Researcher: The target is a response regulator receiver protein from Verrucomicrobiota: MTETKTNCSHPVKNSGALIYVVDDEPMLLELATVILEPQGHNIKSFRDPEVALQTYAKANPKPAVLITDYAMHTMNGMELIEQFRRIDPNQKILLVSGTVGEDIFQNAPAKPDHFLAKPYQASELIDVVASLLKQQPR

The starting binder is a nanobody, numbered sequentially along its chain: QVQLVESGGGLVQPGGSLRLSCVASGFTLSDSNVNWFRQAPGKEREFVAGVNLYSGNLYYADSVKGRFTVSRDDAKNTVYLQMNSLKPEDTGVYYCKRFDFRTLVILWGQGTQVTVSS

Modeller: Nothing here is measured; all structures and outcomes come from computational prediction.

Researcher: Take S55R with F99H. Is predicted binding increased, decreased or unchanged?

Modeller: Greatly decreased. In the starting design, our reference, S55 in CDR2 only grazes the target's E79, while F99 in CDR3 rests against the target's helical residues E50 and L53. The candidate finds no reliable pose. Histidine is more polar than phenylalanine and may suit that leucine poorly, but either mutation could be responsible.

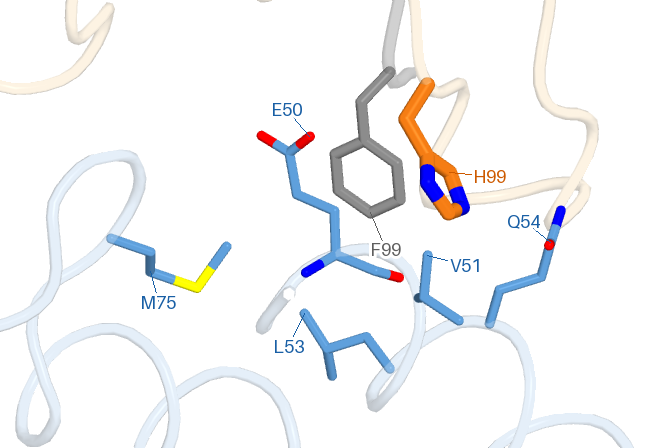
F99H, with the variant laid onto the earlier design's pose near target E50, L53 and Q54, showing the old side chain in gray, the new in orange and target residues in blue. Only one of the repeated predictions is pictured each time, with dashes for its possible hydrogen bonds; the text counts only contacts that most of the models share.

Researcher: If we swap in S55N, does the binder hold on any differently?

Modeller: Not really; the prediction is about the same. Asparagine brushes the target's E79 as serine does, so one small polar residue seems as good as the other here. The reference stays.

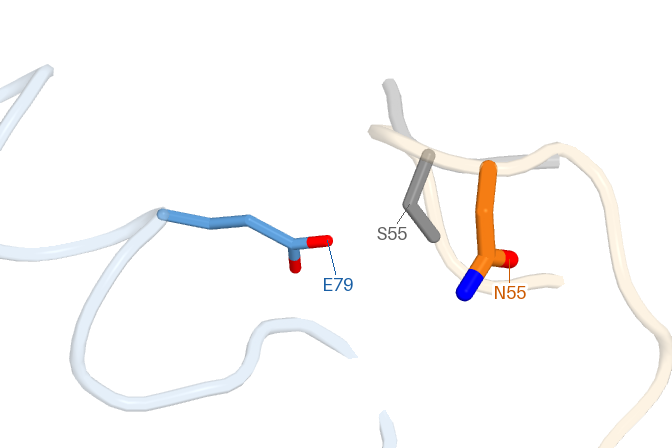
S55N beside target E79.

Researcher: Y59L with F99S: keep or toss?

Modeller: Toss; predicted binding is far worse, with no dependable placement on the target. In the reference, Y59 in CDR2 lies against the target's loop residue H73, and F99 covers the target's E50 and L53. Removing both rings plausibly costs too much packing surface, though their shares can't be separated.

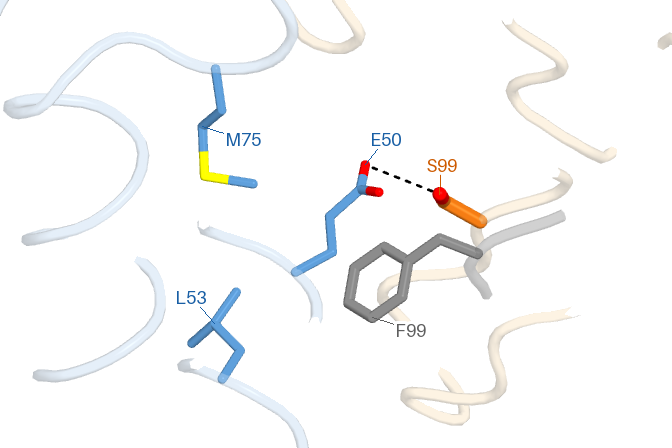
F99S with target E50, L53 and M75.

Researcher: Is F99K predicted to strengthen or weaken binding?

Modeller: To weaken it greatly, again leaving no credible pose. Lysine might seem a good partner for the target's E50, but the binder's K97 already forms a salt bridge there. This mutation stands alone, and it suggests that position 99 needs a broad hydrophobic face against the target's L53, which histidine and serine also lack. F99 stays.

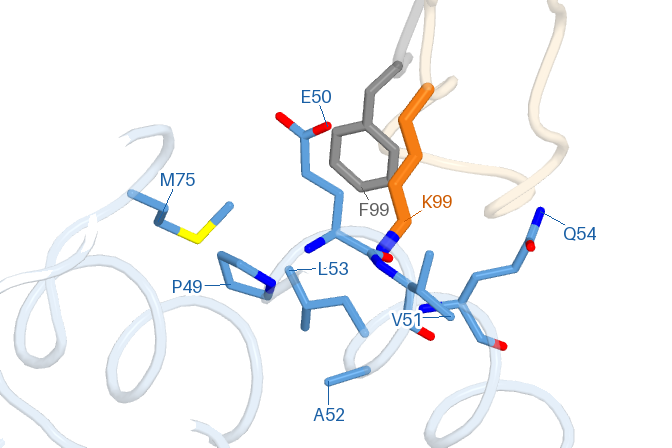
F99K, with the variant laid onto the earlier design's pose near target E50, L53, Q54 and M75.

Researcher: Would N35L outcompete the reference?

Modeller: No, it is predicted to lose by a wide margin. N35 in CDR1 makes only slight contact with the target's E50 and T74, yet with leucine no convincing complex emerges. Such light contacts don't explain the size of the loss, though a hydrophobic side chain may fit badly beside those polar groups.

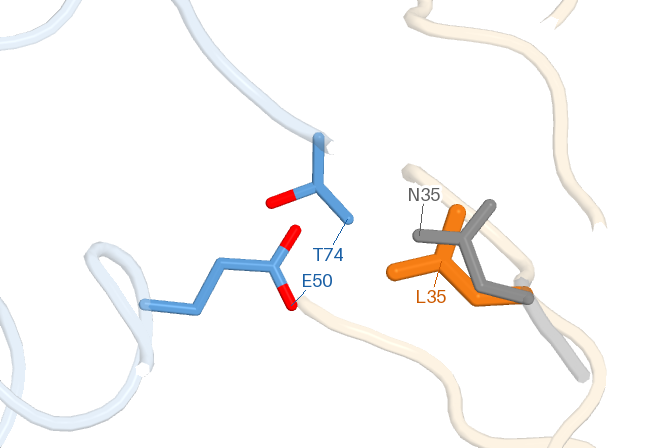
N35L with target E50 and T74.

Researcher: How would you classify the effect of V105T with I106V?

Modeller: Predicted binding is increased, and this becomes the reference. Both positions are in CDR3. Residue 105 skims the target's Q54 before and after. I106 packs against the target's V51 and Q54, whereas the shorter valine just reaches Q54.

The gains lie elsewhere. The binder's D31 forms a salt bridge with the target's R86, and at the target's E79, N52 now packs and N57 makes a hydrogen bond. In exchange, N33 loses its hydrogen bond to the target's E50, N52 its bond to the T74 backbone, and Y54 its packing on E79. Trimming CDR3 may let the binder settle differently, but neither mutation can be credited alone.

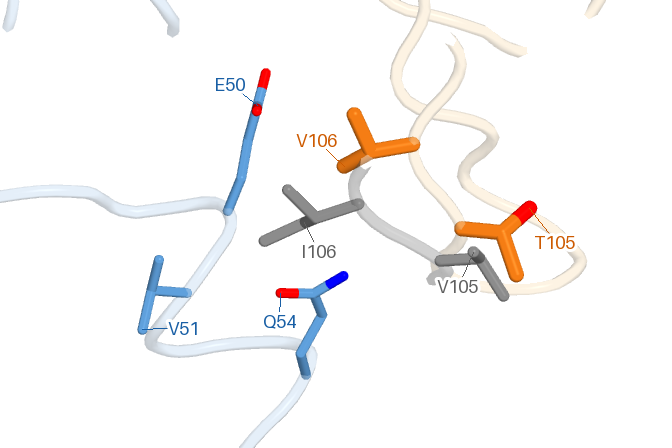
I106V and V105T with target E50, V51 and Q54.

Researcher: If we swap in N52K and F101M, does the hold change?

Modeller: Yes, it is predicted to loosen, so the reference stays. N52 in CDR2 both packs against and hydrogen-bonds to the target's E79; lysine instead bonds to the backbone of the target's M72 and H73. F101 in CDR3 spans the target's L53, M75 and Q83, while methionine keeps only Q83.

The pose shifts. The binder's K97 gains a salt bridge to the target's D48, but its D31 loses the one to R86. Weaker anchoring at E79, reduced hydrophobic coverage or both could explain the outcome.

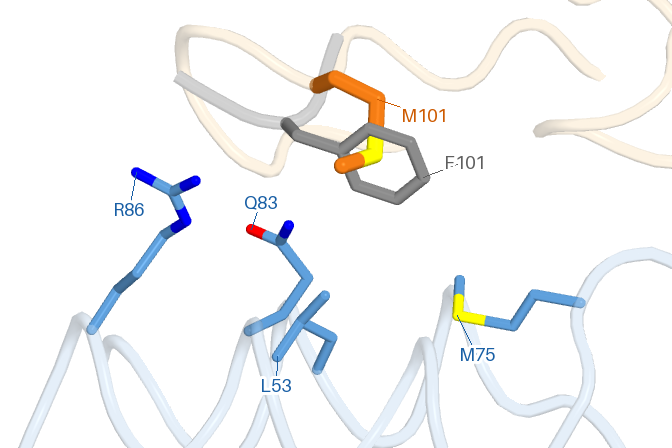
F101M with target L53, M75, Q83 and R86.

Researcher: Keep or toss N52P with S55E?

Modeller: Toss; modelled binding worsens. In the current reference, N52 and S55 both hydrogen-bond to the target's E79. Proline cannot donate such a bond and only brushes the target's N76 and E79. Glutamate makes no lasting contact, perhaps because the nearby acid repels it. The binder's N57 also lets go of E79, and D31 of the target's R86. Y54 gains a hydrogen bond and packing at the target's E82, which apparently don't compensate.

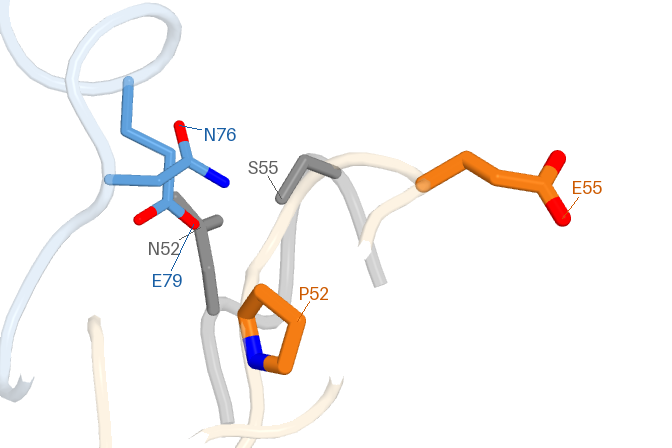
N52P and S55E near target N76 and E79, with the old binder laid onto the new pose.

Researcher: Do Y54Q and F101G together strengthen or weaken binding?

Modeller: They are predicted to weaken it, and neither is kept. Y54 in CDR2 lightly touches the target's E82, while glutamine packs against E79. Glycine has no side chain to replace F101 on the target's L53, M75 and Q83. The binder shifts, gaining salt bridges from its E44 and K97 to the target's R47 and D48, but losing the one from D31 and N52's packing on E79. Uncovering the hydrophobic patch is a plausible cause, although position 54 may contribute.

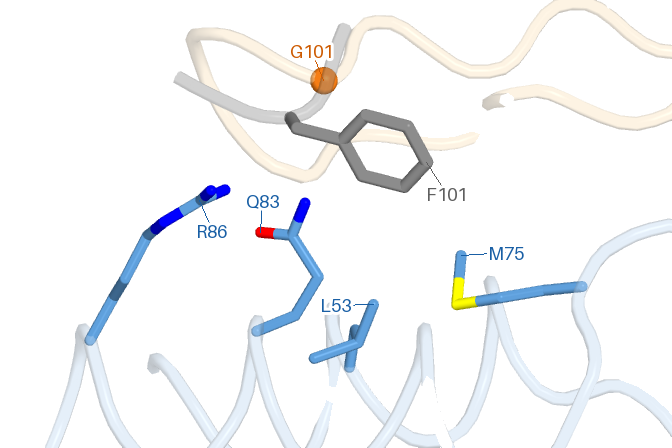
F101G with target L53, M75, Q83 and R86.

Researcher: Would D31E outcompete the reference?

Modeller: No, it is expected to lose. D31 in CDR1 pairs with the target's R86. Glutamate has the same charge but finds no stable contact, and the binder's Y59 also stops packing against the target's H73. The extra carbon may put the charge in the wrong place, so even a conservative mutation can disturb the fit.

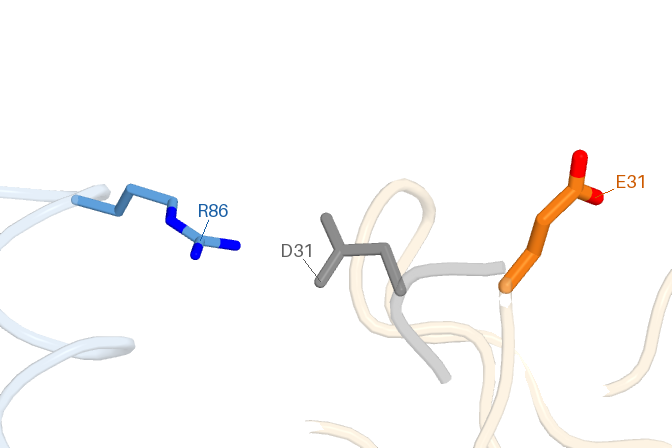
D31E beside target R86.

Researcher: Is binding increased, decreased or unchanged by L104I with T105S?

Modeller: Sharply decreased, in the prediction. L104 in CDR3 packs against the target's L53, and its backbone hydrogen-bonds to the target's Q54. Isoleucine touches L53 and A57 but loses that bond. Residue 105 stays in marginal contact with Q54.

The binder's N33 and N52 return to their starting hydrogen bonds with the target's E50 and T74, and the D31 salt bridge disappears. Isoleucine branches closer to the backbone and may reposition the loop, though serine could share the blame. We keep L104 and T105.

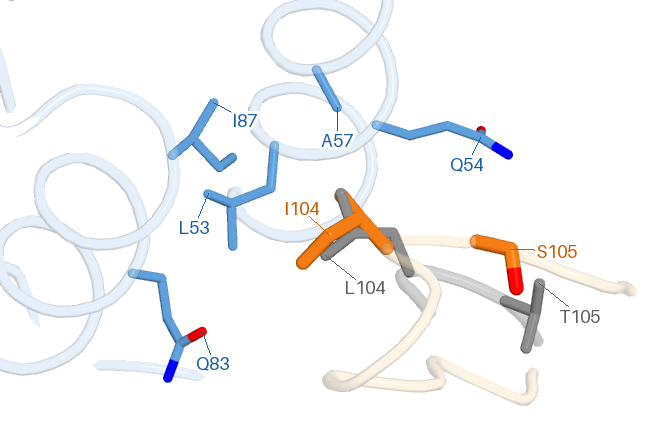
L104I and T105S with target L53, Q54, A57, Q83 and I87.

Researcher: With N52S swapped in, does the binder hold on differently?

Modeller: Yes, its predicted hold is weaker, so N52 stays. Serine scarcely reaches the target's E79, where asparagine supplies both packing and a hydrogen bond. The binder's Y54 gains contacts with the target's E82, apparently not enough to offset this. Lysine and proline also lose the E79 bond, which suggests that asparagine has a suitable length and donor group for this acid.

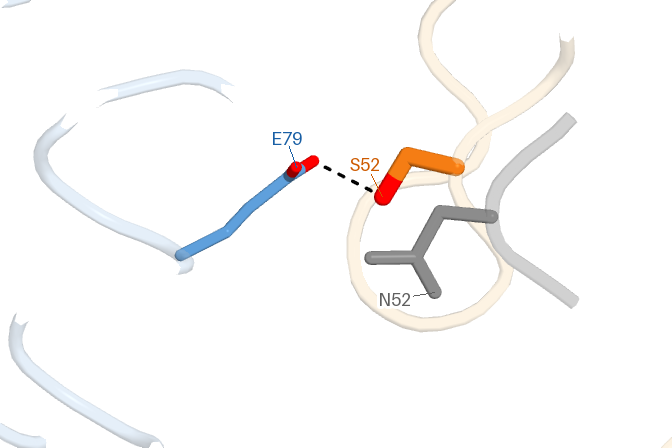
N52S beside target E79.

Researcher: S55G: keep or toss?

Modeller: Keep; predicted binding improves, and this is the new reference. Serine's hydrogen bond to the target's E79 disappears, and glycine makes no persistent contact. The binder's N35 now packs against the target's T74, while Y59 stops doing so and D31 loses its salt bridge to the target's R86. That bridge is evidently dispensable in this setting.

The contacts don't readily explain the gain. Glycine allows backbone angles that other residues disfavor, so it may ease the CDR2 turn, which would fit asparagine offering no advantage over serine.

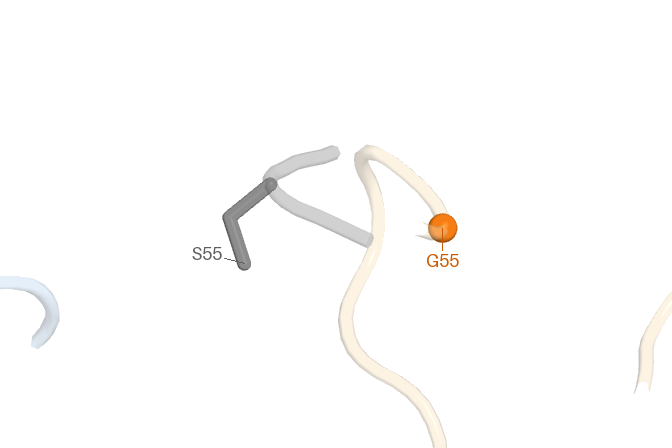
S55G, with the old binder laid onto the new pose and no target residue close enough to be drawn.

Researcher: Is V34I with Y54I predicted to strengthen or weaken binding?

Modeller: To weaken it greatly; the reference stays. Residue 34 in CDR1 has no regular contact with the target in either form. Y54 now hydrogen-bonds to the target's E82, whereas isoleucine cannot and packs against E79 instead. The binder's Y59 also loses its bond to the backbone of the target's N76. Those lost bonds may explain the result, but an internal effect of V34I remains possible.

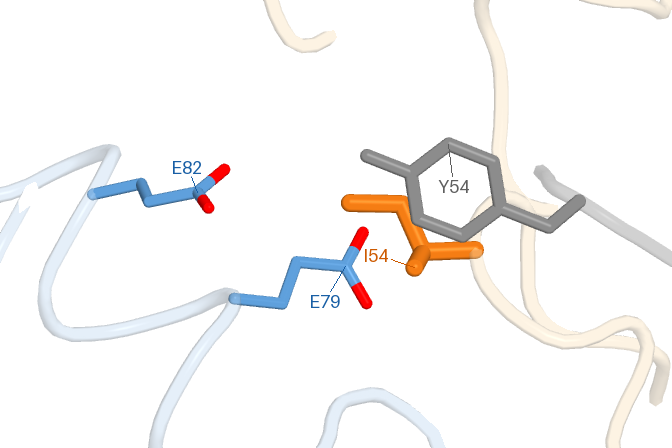
Y54I near target E79 and E82, with the old binder laid onto the new pose.

Researcher: Would Y54F outcompete the reference?

Modeller: No, it is predicted to lose heavily. Phenylalanine keeps the ring and removes only the hydroxyl. The hydrogen bond to the target's E82 goes, and the ring packs against E79, as glutamine and isoleucine do. This suggests that the position needs a hydrogen-bond donor with tyrosine's reach.

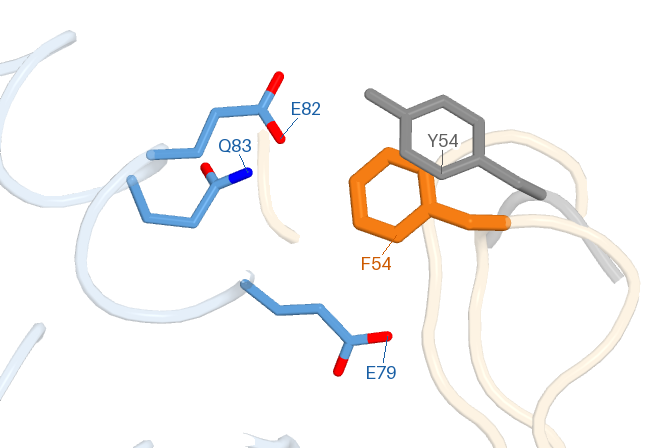
Y54F with target E79, E82 and Q83.

Researcher: Which design comes out best overall?

Modeller: The one carrying S55G, V105T and I106V. It is predicted to bind far better than the starting design, with moderate confidence in the interface.

Its sequence is: QVQLVESGGGLVQPGGSLRLSCVASGFTLSDSNVNWFRQAPGKEREFVAGVNLYGGNLYYADSVKGRFTVSRDDAKNTVYLQMNSLKPEDTGVYYCKRFDFRTLTVLWGQGTQVTVSS

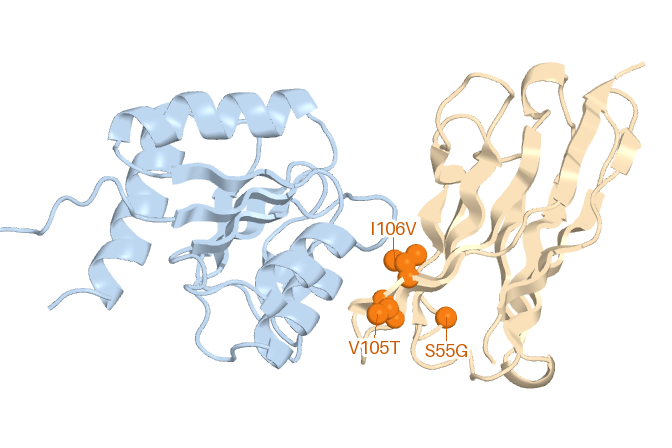
The whole final complex, with the target in pale blue, the binder in pale orange and the side chains that differ from the start as orange spheres.

Researcher: What does this target want from a binder?

Modeller: The predictions favor hydrophobic packing from CDR3, with F99 over the target's E50, L53 and Q54, and F101 over its L53, M75 and Q83. Beside them, L104 packs against the helix and bonds through its backbone to the target's Q54, while K97 pairs with the target's E50.

The target's acids E79 and E82 appear to want well-placed neutral donors: the binder's N52, N57 and Y59 for the first, and Y54 for the second. The target's loop from H73 to N76 is held by the binder's framework residue F47, together with N33, N35 and Y59. At the margins, the predictions favor glycine at binder position 55 and the pairing of T105 with V106.

They argue against a charged or polar residue at binder position 99, leucine at 35, shortening N52, lengthening D31 and removing Y54's hydroxyl. Replacing F101 or L104 also looks unfavorable, though those mutations appear only in combination with others.